# Designing a helical minibinder against a Gimesia immunity protein

How does a binder grip a site where acidic loops surround strands bearing nonpolar and aromatic side chains? Covering a nonpolar surface releases water favorably, but covering a carboxylate is costly unless another polar group takes the water's place. This is the problem posed by our target, an Immunity MXAN-0049 protein domain-containing protein from Gimesia.

Target sequence: MRHIAMLIPTDSDSTPSIDEDKSQIEWDKLNINYWIYGSGPVSPDISPNQIAVVNHPDATNWDFYFISNAWGIFSEKLTELVRPYCTGIFDFWPCTLNGAKYFIPRKIGEIDCLDKKLSQEVRYGENVGYSSFVFLEDKLPKSGIFTIPEEDNIFATADVARHILAEKLNGIEIYNAAGNRKTYENIDWDPLW

The starting minibinder has 63 residues and three helices: PTKSEVRMGKNRLHLLIKIVRYTPGAGDDEAEAVRRLNDRLAELRAKFGDEIVEEMLEAIASQ

Predicted complex (target, then binder):
Amino acid sequence: MRHIAMLIPTDSDSTPSIDEDKSQIEWDKLNINYWIYGSGPVSPDISPNQIAVVNHPDATNWDFYFISNAWGIFSEKLTELVRPYCTGIFDFWPCTLNGAKYFIPRKIGEIDCLDKKLSQEVRYGENVGYSSFVFLEDKLPKSGIFTIPEEDNIFATADVARHILAEKLNGIEIYNAAGNRKTYENIDWDPLW
Amino acid sequence: PTKSEVRMGKNRLHLLIKIVRYTPGAGDDEAEAVRRLNDRLAELRAKFGDEIVEEMLEAIASQ
Repeated sequence: MRHIAMLIPTDSDSTPSIDEDKSQIEWDKLNINYWIYGSGPVSPDISPNQIAVVNHPDATNWDFYFISNAWGIFSEKLTELVRPYCTGIFDFWPCTLNGAKYFIPRKIGEIDCLDKKLSQEVRYGENVGYSSFVFLEDKLPKSGIFTIPEEDNIFATADVARHILAEKLNGIEIYNAAGNRKTYENIDWDPLW
Repeated sequence: PTKSEVRMGKNRLHLLIKIVRYTPGAGDDEAEAVRRLNDRLAELRAKFGDEIVEEMLEAIASQ
């Protein structure tokens, strides 16, 4: 069985969040509906000067700035690392944060690859979510970043997850999707990932 | 508290609730995630009051 990772925002007392109201981002022209979903083409008259603001003015040089769910704004370093693996799943739109170049990810696709029979469901409120994700191997990309219809999580094949871990990025962590495990560094990975 | 501060607080609470859901049966990792959730709830109640935190929890449960 192939190991799949989840990209989970860091949650700590010092973690900054994007202040959407103070940010100067033209969400309507990005055609982003609820959360990160691209619902159409980006407007051709979008300003080149999209500005993101964080709630902690001293929080600089983060690679992922959380907004909601599993979504946030990516550093240039993180974007360039993952962009080759996001074809058909995300496009990336520039913004400025603290005078540096950042990117807004827009979800433009998903892969229907969850094995709902083997995955572990949990209920929270009115919704059914998952605590453990098992995938249909014949539907998985060999290498890539992907999302699924069932949840907004960002998943990665093991090779991409190892690239992300090697960069020691700030603001994002790698979880094992299938094993009730939090991070890659706490997992005895099969070398055939 | 501003609407933006409340929304950011709710979104951070929602993230931690999801993290707790990823650790069932993980022993010490599950216990740590639950402890962080309880600490976050206490922090939010101290900052925003119980009524606002209950509204956050209701909104999260309906998403």

All structures and effects on binding here are a prediction model's presumably reasonable guesses, and none has been measured. Each candidate mutates the binder and is compared with the parent sequence, meaning the best design so far.

## The middle of helix 1 and its supporting helices

Candidate 1 carries L15V, and predicted affinity falls sharply. In the parent, the binder's L15 rests on the target's P9 and F66. With valine, the model cannot place the binder reliably. Valine is shorter and less comfortable in a helix, so it probably fills this nonpolar spot poorly.

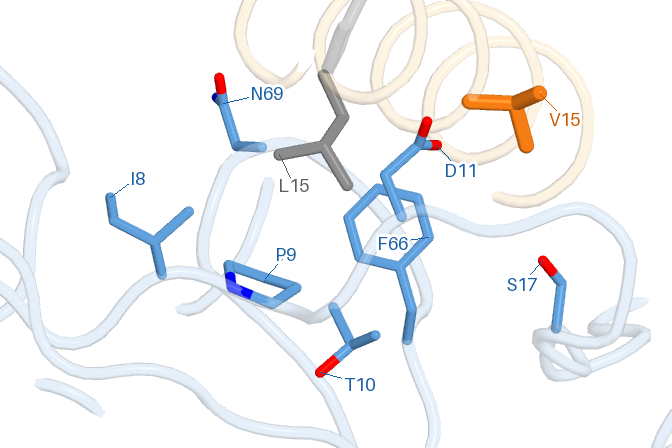
L15V on the parent's pose near target P9 and F66, with the old side chain gray, the new one orange and target residues blue. Throughout, dashed lines are the polar contacts of just the one model drawn; the text goes by what most predictions agree on, which may be fewer bonds.

Candidate 2 combines H14L and L16R and is far inferior by the score. These helix 1 positions originally graze the target's N69 and lie against its D11, respectively. Arginine might seem a natural partner for aspartate, but no dependable complex emerges, and we cannot tell which mutation is responsible.

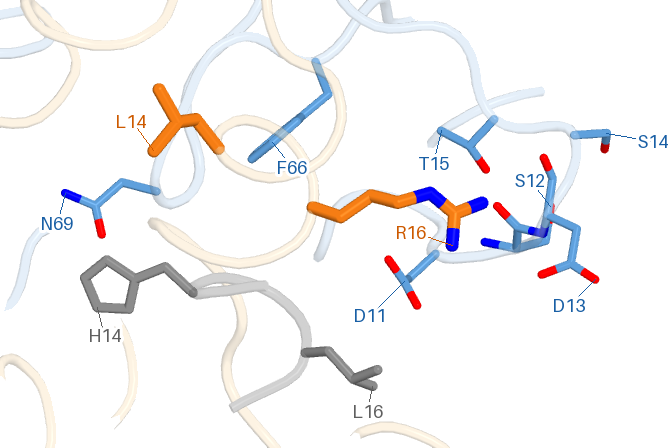
H14L and L16R on the parent's pose, near target D11, F66 and N69.

With L15A and R40L in candidate 3, predicted affinity falls steeply. Alanine removes most of the side chain that covers target P9 and F66, while leucine on helix 2 cannot keep R40's salt bridge to target D11. The binding mode becomes uncertain. This fits a need for bulk at position 15, although the second mutation clouds the inference.

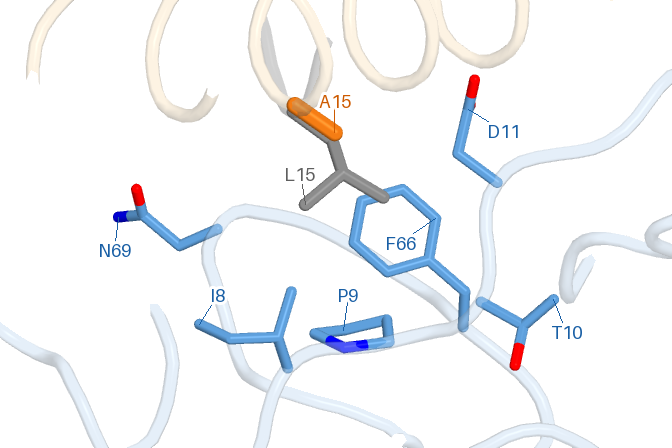
L15A on the parent's pose, near target P9 and F66.

Candidate 4 pairs L16F with R40L and is much inferior by the score. Both original residues contact target D11, and the mutant has no trustworthy pose. The larger ring may crowd that loop, or the lost charge may matter.

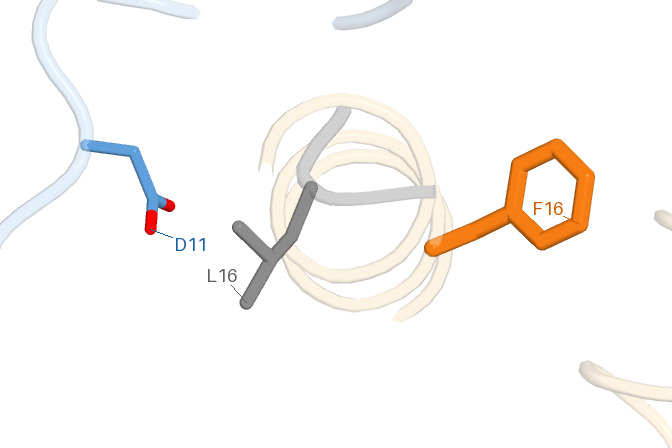
L16F on the parent's pose, beside target D11.

Candidate 5 introduces R12E and Q63R, and predicted affinity falls a long way. The binder's R12, on helix 1, forms a salt bridge with target D11 and hydrogen bonds to the backbone of target S12 and T15. The terminal Q63 makes a backbone hydrogen bond to target N127. The model now finds no convincing arrangement. Repulsion between glutamate and the acidic loop is a plausible cause, but it is not tested alone.

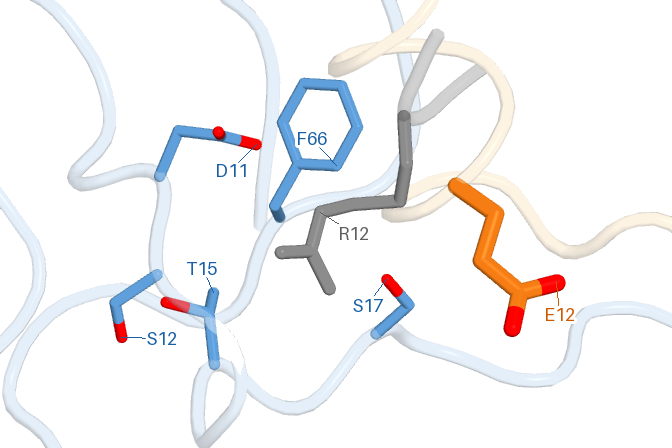
R12E on the parent's pose, near target D11, S12 and T15.

Candidate 6, R36W with A61T, is far inferior by the score. From helix 2, R36 engages both the carboxylate and the backbone of target D11, while A61 on helix 3 only skims target residues Y124 to N127. The mutant's placement is unreliable. Tryptophan cannot supply the salt bridge, though the branched threonine could also interfere. The starting design remains the parent.

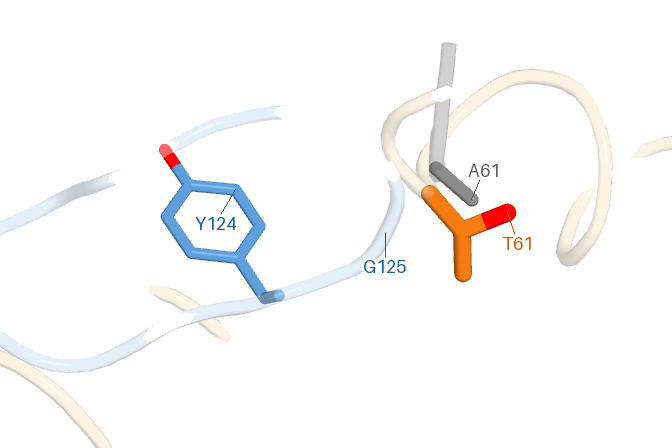
A61T on the parent's pose, near target Y124 and G125.

## Along helix 1 and out to the rim

Candidate 7 makes M8Q and I17M, both in helix 1, and predicted affinity rises. The binder's M8 lies against target S17, D19 and N55, a polar setting for a nonpolar side chain. Glutamine is similar in length and hydrogen bonds to N55. Position 17 makes no persistent target contact before or after. The polar match is an appealing explanation, but this pair cannot prove it. Both mutations are carried forward.

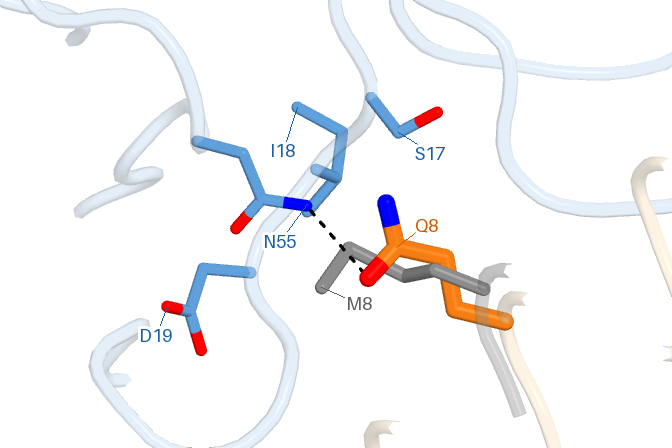
M8Q beside target S17, D19 and N55.

Candidate 8, P24R, is superior by the score. In the loop after helix 1, proline contacts target N180, whereas arginine reaches target V122. Elsewhere, the binder's H14 gains a hydrogen bond to target N69. Arginine's long hydrocarbon stem can cover a nonpolar group, which may explain the gain, as may a more flexible loop. R24 joins the parent sequence.

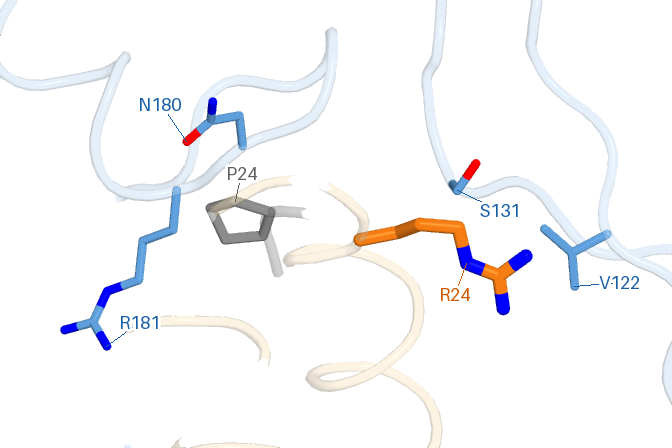
P24R with target V122, S131 and N180.

For candidate 9, R7E with R12I, predicted affinity falls. On helix 1, R7 forms salt bridges with target E20 and D21 and leans on target W35, but glutamate keeps none of these contacts. I12 still touches target F66 but cannot make arginine's hydrogen bonds to the S12 and T15 backbone. The binder's R40 also loses its bridge to target D11. Removing two positive charges near acidic loops probably hurts, in unknown shares.

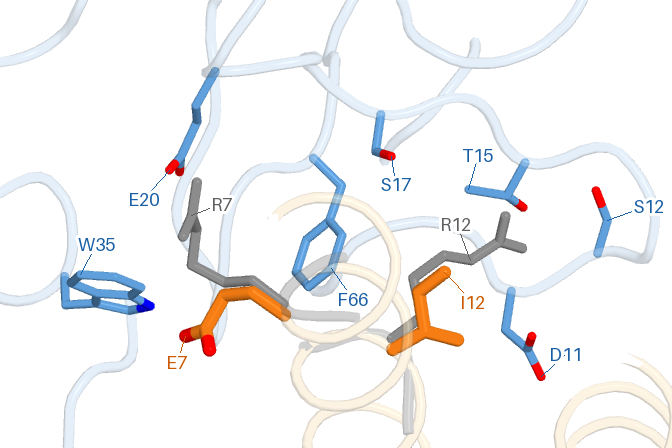
R7E and R12I among target S12, T15, E20, W35 and F66.

Candidate 10 carries K18L alone and is greatly inferior by the score. The lysine, on helix 1, donates hydrogen bonds to target N153 and the backbone of target D152. Leucine offers neither donor nor charge, and the model no longer settles on a pose. This pocket appears to need a polar, probably positive, partner.

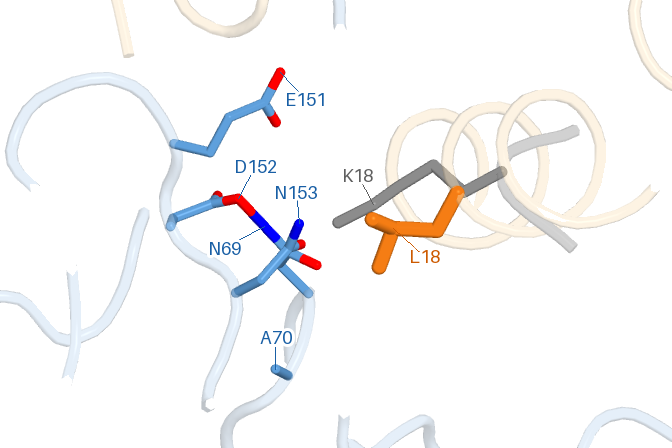
K18L near target E151, D152 and N153.

Candidate 11, I60V, leaves predicted affinity essentially unchanged. On helix 3, isoleucine only brushes target Y124, and valine only brushes target N127. Losing one carbon at so marginal a contact seems to cost little, and the parent keeps I60.

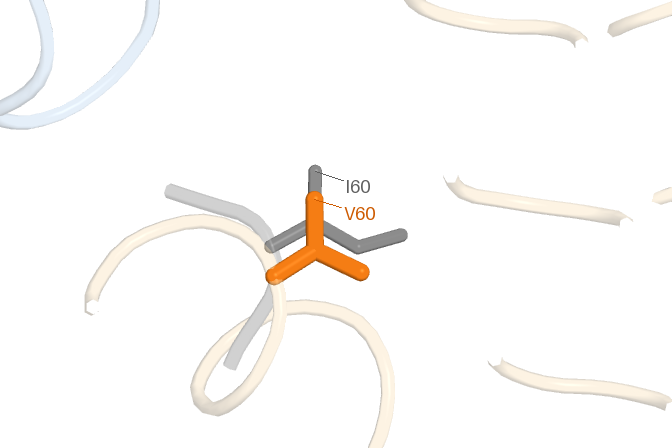
I60V, with no target residue close enough to be drawn.

Candidate 12 makes the reversion Q8M, and predicted affinity falls sharply. In this parent, Q8 hydrogen bonds to target N55 and the backbone of target I18. Methionine cannot replace those bonds, and the pose becomes doubtful. This single change supports glutamine's value here. The starting design does dock with methionine, however, so the size of the penalty seems to depend on the surrounding sequence.

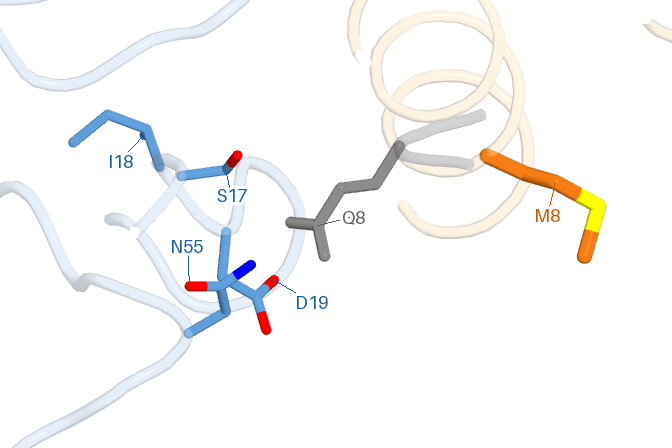
Q8M on the parent's pose, near target I18 and N55.

## The flanks of the interface

Candidate 13 combines R40H on helix 2 with E55Q on helix 3 and is superior by the score. Histidine gives up the salt bridge to target D11, and position 55 has no lasting target contact in either form. The binder's L16 now touches D11, and its M17 gains packing and a backbone hydrogen bond with target N127. Meanwhile, binder R12, H14 and A61 lose contacts with target F66, N69 and N127, respectively.

These shifts do not clearly explain the gain or assign it to either mutation. They do show that R40's bridge is dispensable here, so we should hesitate to blame its loss for candidates 3 and 4. Both mutations are kept.

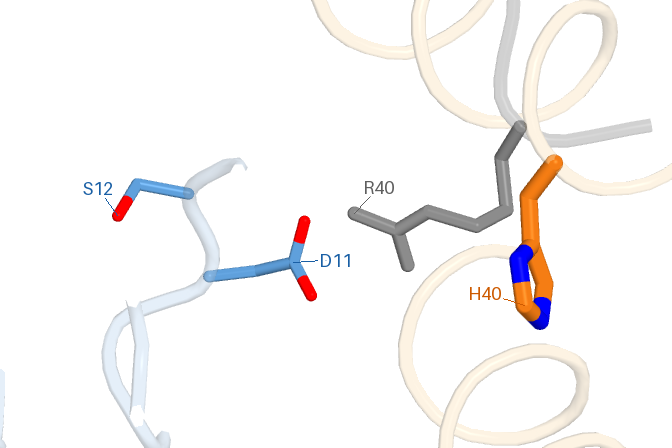
R40H near target D11 and S12.

Candidate 14, K10R, is about level with the parent by the score. The helix 1 lysine hydrogen bonds to target Y34, which arginine barely reaches, and the binder's Q63 leaves target W35. These contacts seem to contribute little, and K10 stays.

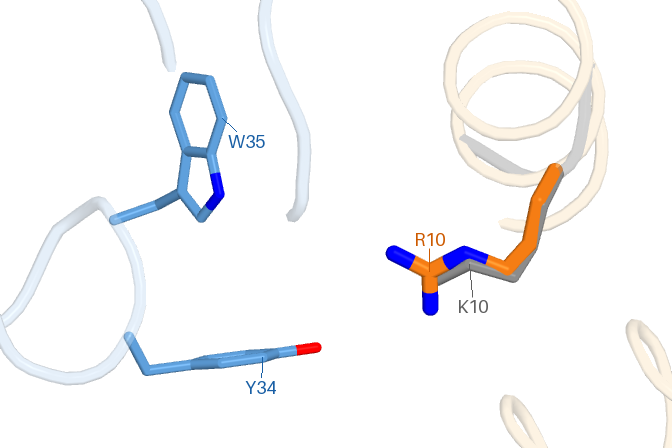
K10R beside target Y34 and W35.

Candidate 15 brings L16K and E30R, and predicted affinity falls steeply. K16 keeps the contact with target D11 and adds a salt bridge, but R30 on helix 2 loses glutamate's hydrogen bond to target Y124. Binder M17 also leaves target N127, and binder K18 stops packing against target E151. New contacts from binder T2 and R12 evidently do not compensate. Either mutation could be at fault, but an added salt bridge clearly does not guarantee a better design.

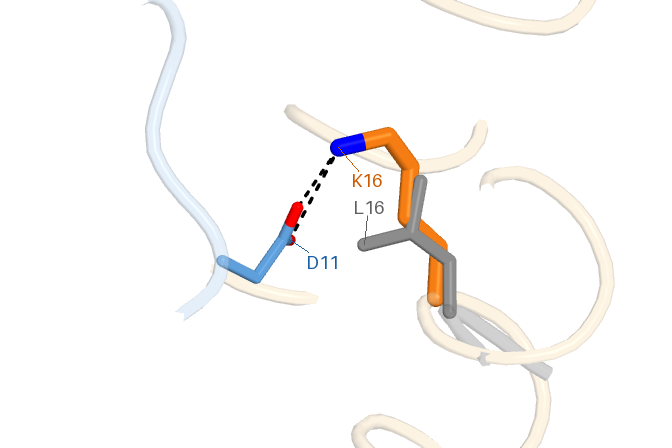
L16K beside target D11.

Candidate 16 makes two reversions, M17I and R24P, and is inferior by the score. Isoleucine loses methionine's contacts with target N127. Proline only grazes target N180, whereas arginine covers target V122, Y124 and S131. The binder's R21 also stops packing on target N127 and V128, while its K18 trades the backbone bond to target D152 for a salt bridge with E151. Thinner coverage of these strands probably explains the decline, consistent with candidate 8, although M17's share remains unknown.

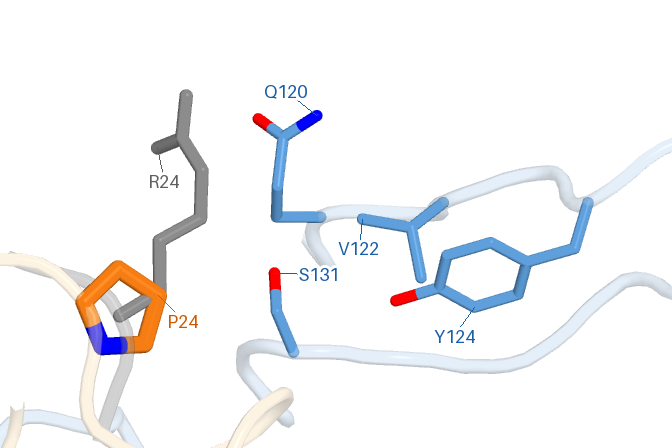
R24P near target V122, Y124 and S131.

## What this target wants from a binder

The best design is candidate 13, carrying M8Q, I17M, P24R, R40H and E55Q. Its modelled interface is confident, and it is far superior to the start by the score.

Final sequence: PTKSEVRQGKNRLHLLMKIVRYTRGAGDDEAEAVRRLNDHLAELRAKFGDEIVEQMLEAIASQ

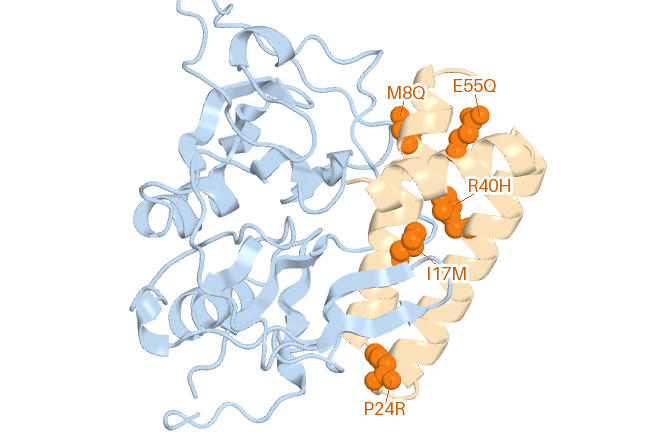
The final complex, with the target pale blue, the binder pale orange and side chains that differ from the start as orange spheres.

The predictions favor an interface carried by helix 1. Single mutations support a full-sized leucine at binder position 15 over target P9 and F66, a hydrogen-bonding lysine at 18 beside target D152 and N153, and a long arginine at 24 over target V122. They also favor polar glutamine at 8, although its bond to target N55 does not persist in the final model.

With less direct evidence, the predictions favor keeping binder R7, R12 and R36 against the acidic loops, L16 beside target D11, and E30 bonded to target Y124. Binder N11, I19, R21 and Y22 are never mutated, but the model places them on the target's strands, with R21 and Y22 also bonding to target E151.

The changes to avoid, by these predictions, are shrinking position 15, making 8 or 18 nonpolar, returning 24 to proline and, more tentatively, turning acidic residues toward the acidic loops. Positions 10 and 60 tolerate conservative swaps, and 40 needs no salt bridge. Positive charge appears useful where it fits the local geometry, but this target's acidity is no reason to add it everywhere.